# A helical minibinder against a MarR family regulator

The starting design was an 89-residue, three-helix minibinder that lay against a MarR family transcriptional regulator from Oscillospiraceae, touching it through helix 1, helix 2 and the loop between them. All structures and outcomes described here come from a computer model and have not been verified by experiment.

Target sequence: MICQNLVEELEEAYTLITVVEEEMVENAKKLDLSLAEVHMLQAIGKNKEKGRTISELAAERYITLSSVTIAVNKLARKGYVLKTKAQRDGRVVYARLTEQGERVDRLYRRFHQSLAHNMVEGFSEEEKQVLLKGIGRLNNFLQHRIEKMEASK

Starting binder sequence: MDEKLRRLLEEAERLADELNRLDMRLFDLVMKKGIEEVDADATDEFFDAADEAIEILDESSQEGKLSEDAIERLRELVAEAREAAEAAS

Predicted complex (target, then binder):
Amino acid sequence: MICQNLVEELEEAYTLITVVEEEMVENAKKLDLSLAEVHMLQAIGKNKEKGRTISELAAERYITLSSVTIAVNKLARKGYVLKTKAQRDGRVVYARLTEQGERVDRLYRRFHQSLAHNMVEGFSEEEKQVLLKGIGRLNNFLQHRIEKMEASK
Amino acid sequence: MDEKLRRLLEEAERLADELNRLDMRLFDLVMKKGIEEVDADATDEFFDAADEAIEILDESSQEGKLSEDAIERLRELVAEAREAAEAAS
Repeated sequence: MICQNLVEELEEAYTLITVVEEEMVENAKKLDLSLAEVHMLQAIGKNKEKGRTISELAAERYITLSSVTIAVNKLARKGYVLKTKAQRDGRVVYARLTEQGERVDRLYRRFHQSLAHNMVEGFSEEEKQVLLKGIGRLNNFLQHRIEKMEASK
Repeated sequence: MDEKLRRLLEEAERLADELNRLDMRLFDLVMKKGIEEVDADATDEFFDAADEAIEILDESSQEGKLSEDAIERLRELVAEAREAAEAAS
């Protein structure tokens, strides 16, 4: 009963978020960015000061090192990303956002912040904590399933 | 004085709601014109003000307190965000 309704709501929310995000990218034609590229910018932006390595991005995005390398190189050519070498190991490449990359990342973060704000508007702090606990349990379950799949390869 | 704290928290909620509306209006503007056609300095000013405002709101929520100084700073930041959003238009 409540579990069935929850399943239906989660599936619809995923679909609707995806549709909105794709429309955002399609309507921003002058950015010349795919949705996957925007998500890569957001992953790179999680460490603004130092940036992220290709390996860190591949692990977080659940994709191959070569796929990350291709995406980072495209973003660098488009002026959204800067590649730098690690001070202690020149084989390690960090990807950092340029100013233009940061503006895109910050804009899309605002959409996600607005989504969260509208979802919990009017909730008590207790209600917000219950919601976060439920989402946290979902995330933990999915992460363990992914780890299990990776271990079996 | 629960009443004074209650009034401050209600004002903080109204300011957060205004900030959310400004966020969505700026987002819609960028989607319509393209990020390179919107004033970069204005959008940067908006983002800086909004980021600090959200930090204040988050700290107040976690602590269950809101000082007069914090609400005054929040008013200033939302006003700055409003002006920046208008300048980006």

Binder F27, V30, M31, I35 and F47 covered a largely nonpolar patch that included target M24, L31, L107 and F111. Around this patch, binder D23, E37, D44, D48 and D51 formed salt bridges with target K30, R103, R106 and R110. Binder D17 and N20 added hydrogen bonds to target H117 and S114, respectively.

Each round changed the parent sequence, meaning the best design up to that point, and was judged against it. Changes always refer to the binder.

## The loop and the acidic face of helix 2

Round 1 combined E37Q in the loop with A50Y in helix 2. E37 had formed a salt bridge with target K30, while A50 had only grazed target R110. Per the model, the pair probably lowered affinity, and the parent was kept. The variant could not be placed reliably on the target. Loss of the charge or crowding by the tyrosine could have been responsible.

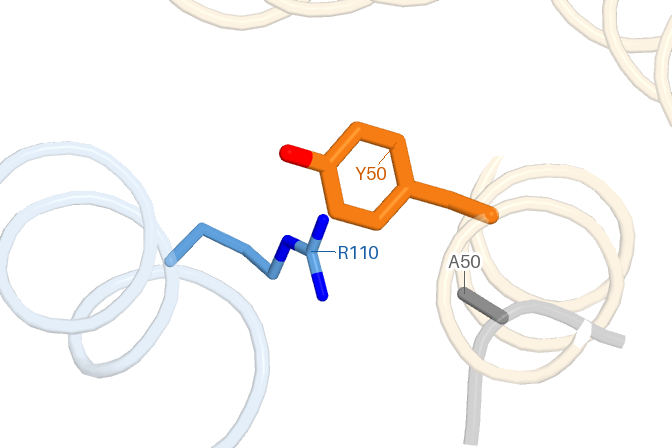
A50Y beside target R110, with the old side chain in gray, the new one in orange and the target in blue. Only one of the repeated predictions is pictured each time, with dashes for its possible hydrogen bonds; the discussion ignores those that don't recur across predictions.

Round 2 made D44N and D58Q, both in helix 2. D44 had paired with target R103, whereas D58 had no lasting contact. Predicted engagement of the target intensified, and both changes were carried forward. N44 only brushed target E99, R103 and R106, and Q58 made no stable contact. The salt bridge was evidently dispensable. Removing a negative charge near target E99 may have helped, although the two changes were never separated.

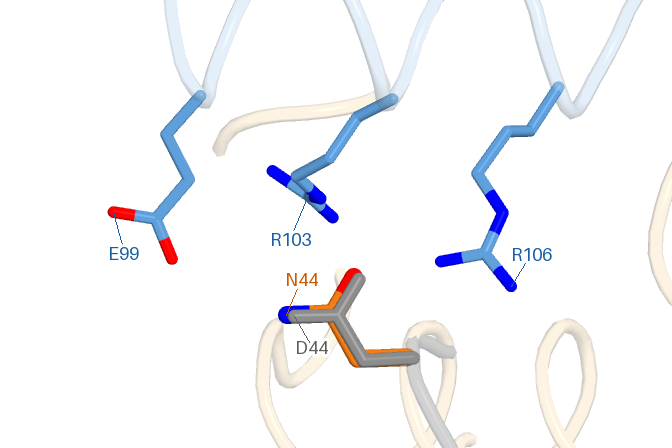
D44N with target E99, R103 and R106.

Round 3 introduced A50I and D51K in helix 2, where A50 had lightly touched target R110 and D51 had bridged target R106 and R110. The mutant showed greatly diminished predicted binding and was discarded. No dependable binding pose emerged. A lysine facing these arginines would replace attraction with repulsion, though the branched isoleucine may also have fitted poorly.

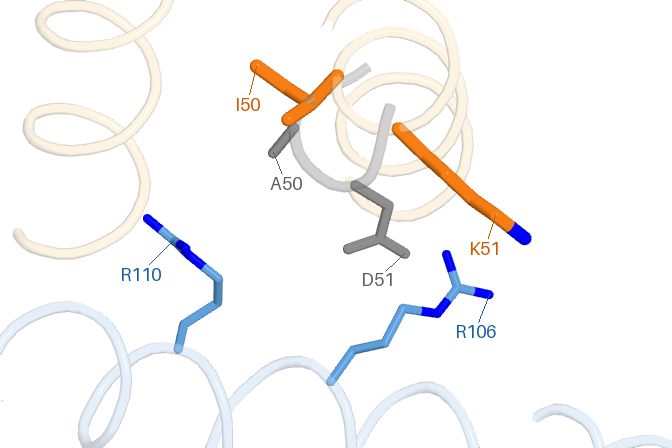
D51K and A50I with target R106 and R110.

Round 4 tested D48V alone, at a helix 2 position that had formed a salt bridge with target R106. According to the model, the change probably reduced affinity, so D48 stayed. The variant's position on the target was uncertain. Valine cannot pair with arginine, which suggested that this salt bridge mattered more than the one made by D44.

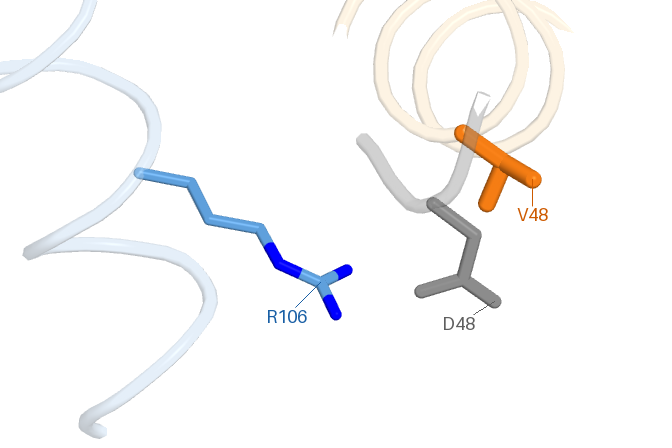
D48V with target R106.

## Helices 1 and 3

Round 5 paired N20T with V30E in helix 1. N20 had hydrogen-bonded to target S114 and rested against target H117, and V30 had leaned on target L107. Modelled engagement waned sharply, and neither change was kept. No convincing complex was obtained. Glutamate would put a charge against a nonpolar surface, and threonine might not reach the serine. Either could account for the loss.

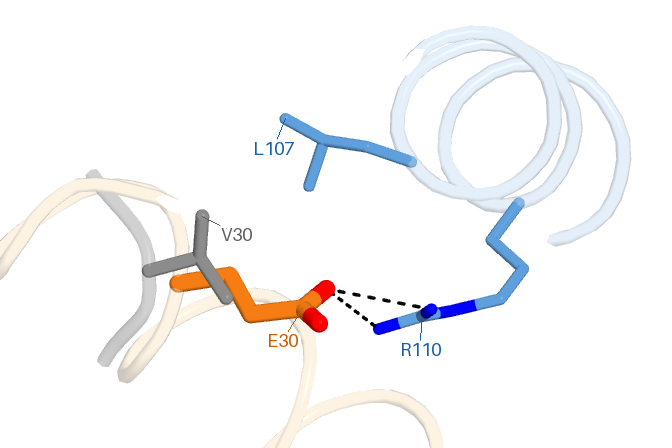
V30E with target L107 and R110.

Round 6 made A88M near the end of helix 3, where the alanine had no persistent target contact. The mutant's predicted binding was enhanced, and it became the parent. M88 also stayed clear of the target, but contacts shifted elsewhere. Binder N20 gained a hydrogen bond to target N118, binder L26 settled on target L107, and binder F27 met target R110. Binder D51 lost its bridge to target R110, and binder M24 loosened from target S114. The contacts did not reveal how so remote a change acted.

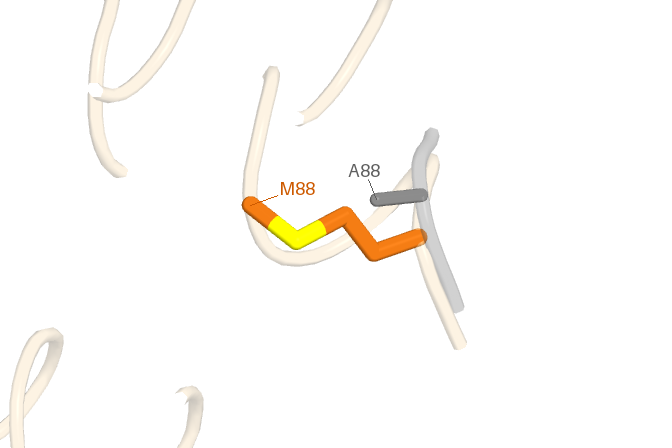
A88M, with no target residue close enough to be drawn.

Round 7 tested M24Q in helix 1, replacing a methionine that now only skimmed target S114. The model indicated that the change probably boosted affinity, and it was retained. Q24 formed a hydrogen bond with that serine. Glutamine has roughly the reach of methionine but ends in an amide, which likely suited the hydroxyl better.

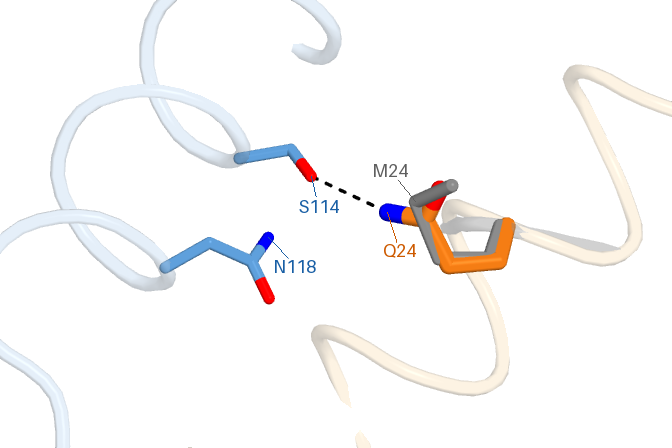
M24Q with target S114 and N118.

## The loop and its flanking helices

Round 8 combined L26Y in helix 1 with E36R in the loop. L26 had nestled against target L107, and E36 had lain along target K30. Computed engagement fell steeply, leaving the parent in place. The model found no trustworthy arrangement of the two chains. Arginine may have been repelled by the lysine, or tyrosine may have been too bulky for the leucine's space.

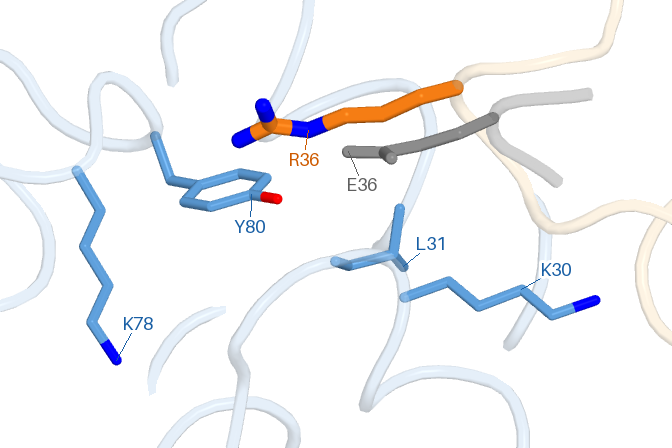
E36R with target K30, L31, K78 and Y80.

Round 9 made A16L in helix 1 and D51N in helix 2. A16 had just reached target H117, while D51 had formed salt bridges with target K48 and R106. Predicted binding of the mutant was strongly diminished, and it was set aside. Its pose could not be established. Asparagine keeps the shape of aspartate but lacks its charge, making lost attraction a plausible cause, although this round alone could not clear A16L.

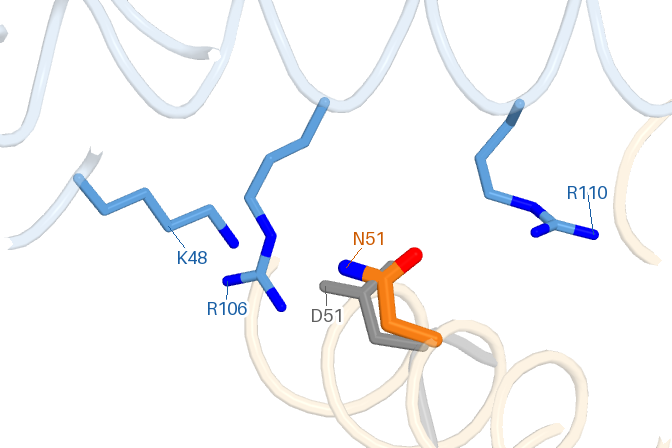
D51N, laid onto the earlier design's pose, with target K48, R106 and R110.

Round 10 changed two loop residues, E36D and V38L. E36 had rested on target K30, and V38 had made glancing contact with target R103. Per the model, the pair probably raised affinity, and both changes entered the parent sequence. D36 lay against target A28, K30 and L31, while L38 had no consistent partner. Binder L26 gained contact with target R110, and binder T43 lost a hydrogen bond to target R103. The shorter acid may have seated the loop more closely while keeping a negative charge near the lysine, but leucine could also have reshaped the loop.

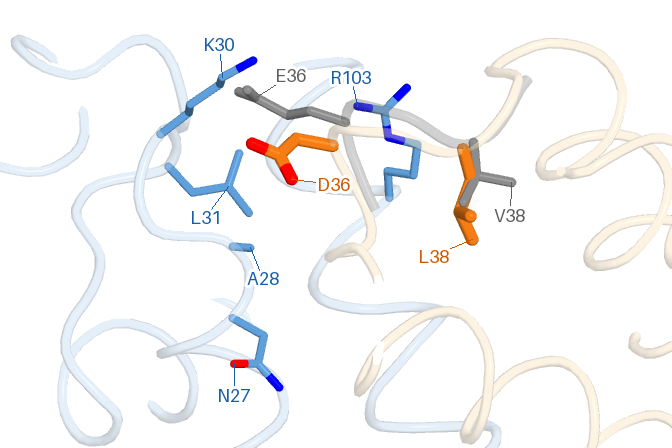
E36D and V38L with target N27, A28, K30, L31 and R103.

## The center and edges of the interface

Round 11 joined Q24E in helix 1 to F47I in helix 2. Q24 had hydrogen-bonded to target S114. F47 had fitted against target R106, L107 and R110, with a backbone hydrogen bond to R106. Predicted engagement waned markedly, and the variant was dropped. E24 merely brushed target N118, and I47 kept its packing with the arginines but lost L107 and the hydrogen bond. Binder D23, L26 and I54 also lost packing. New contacts by binder F27 and D36 apparently could not compensate for these losses.

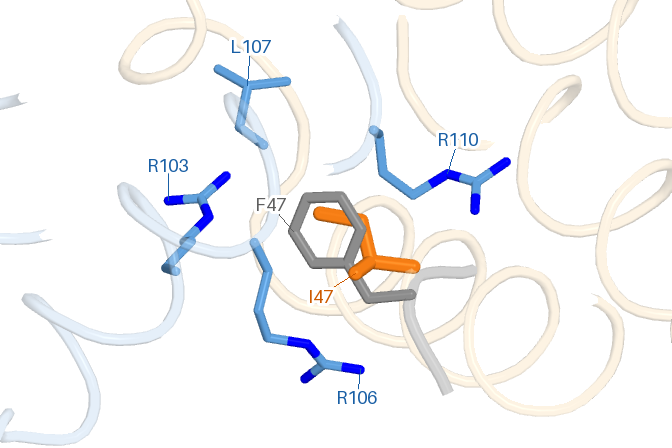
F47I with target R103, R106, L107 and R110.

Round 12 placed G34Y and E37F in the loop. G34 had grazed target N27 and A28, and E37 had paired with target K30. The mutant's modelled binding was much diminished, and the parent stood. No reliable pose was found. The salt bridge could no longer form, as in round 1, and replacing glycine may have denied the loop a backbone shape it needed.

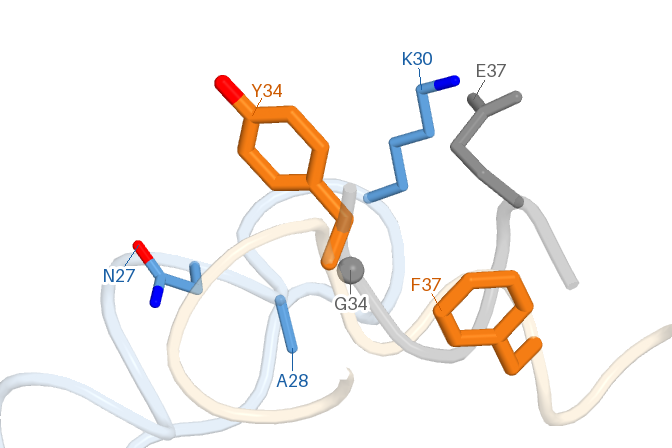
G34Y and E37F with target N27, A28 and K30.

Round 13 tested A16L alone, at the helix 1 position that had lightly touched target H117. In the model, the change probably did not alter affinity, and it was not adopted. L16 touched the histidine just as lightly. This tolerance pointed to D51N as the likelier cause of the loss in round 9, although the parent had since changed.

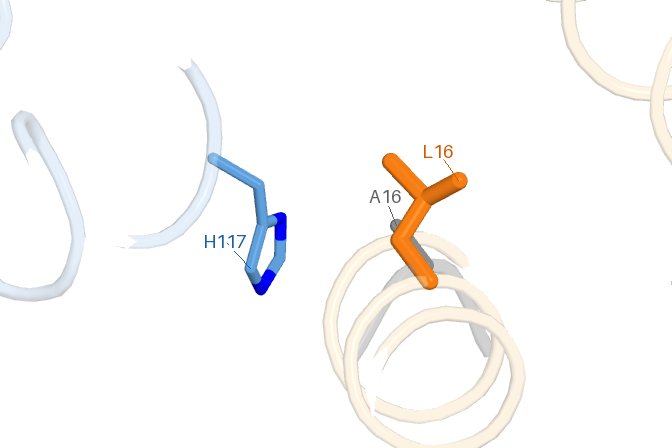
A16L with target H117.

Round 14 made F47H and A50L in helix 2. F47 had contacted target R106, L107 and R110, and A50 now sat snugly against R110. Computed engagement weakened greatly, so both changes were rejected. H47 touched R106 and made a backbone hydrogen bond to R110 but lost L107, while L50 still met R110. Despite new hydrogen bonds elsewhere, binder D17 and N20 lost theirs to target H117 and S114. Like isoleucine, histidine may have covered L107 less well than phenylalanine, though neither was tested alone.

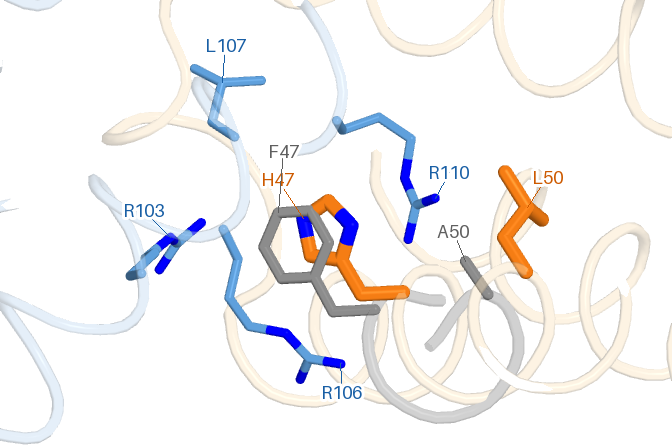
F47H and A50L with target R103, R106, L107 and R110.

Round 15 shortened two side chains, with Q24N in helix 1 and I35A in the loop. Q24 had bonded to target S114, and I35 had lain against target R103 and L107. Predicted binding of the mutant was severely diminished, and the parent was retained. N24 only skimmed target S114 and N118, as A35 did target A28 and L107. Binder D23, L26 and F27 lost some packing, while D36, N44 and D51 gained contacts. Both replacements were probably too short to reach their partners well.

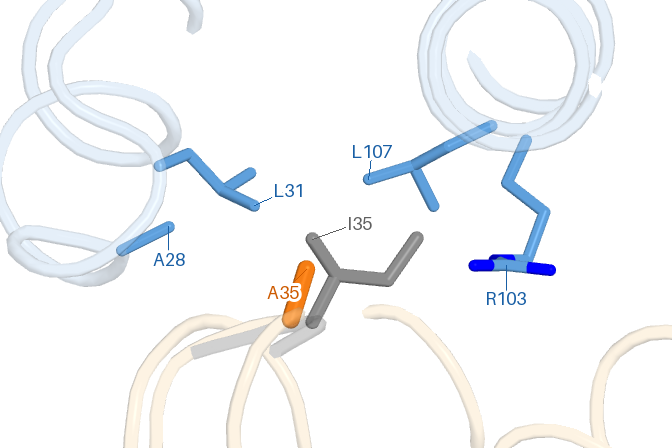
I35A with target A28, L31, R103 and L107.

## What the target favors

The best design came from round 10 and carried M24Q, E36D, V38L, D44N, D58Q and A88M. Its interface was modelled with confidence, and its predicted binding was far better than that of the start.

Final binder sequence: MDEKLRRLLEEAERLADELNRLDQRLFDLVMKKGIDELDADATNEFFDAADEAIEILQESSQEGKLSEDAIERLRELVAEAREAAEAMS

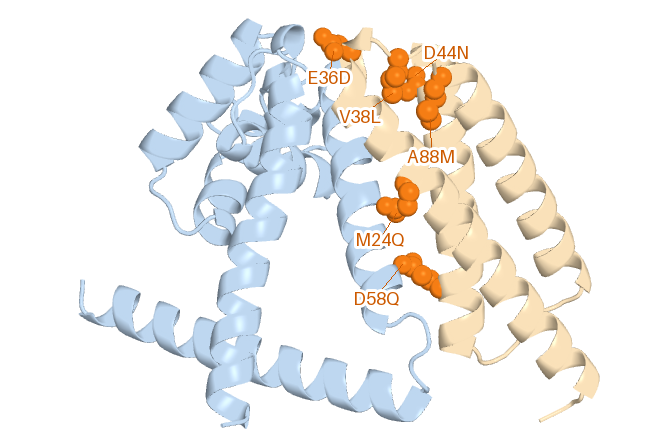
The final complex, with the target in pale blue, the binder in pale orange and the side chains that differ from the start as orange spheres.

The predictions favored a nonpolar center, with binder L26, F27, V30, I35 and F47 gathered around target L107, and binder M31 against target V20 and M24. Acids belonged around it: binder D23 facing target R110, D48 and D51 facing target R106, and D36 and E37 near target K30. Binder position 44 did not need its charge. Along helix 1, the preferred designs offered hydrogen bonds from binder D17 to target H117, from N20 to target S114 and N118, and from Q24 to target S114.

The model argued against removing the charge at binder position 48 and, less directly, at 51. Other cautions rested on paired changes: positive residues at 36 or 51, an acid at 30, uncharged residues at 37, glutamate or asparagine at 24, smaller side chains at 35 or 47, and larger ones at 26, 34 or 50 all occurred in variants predicted to bind less well.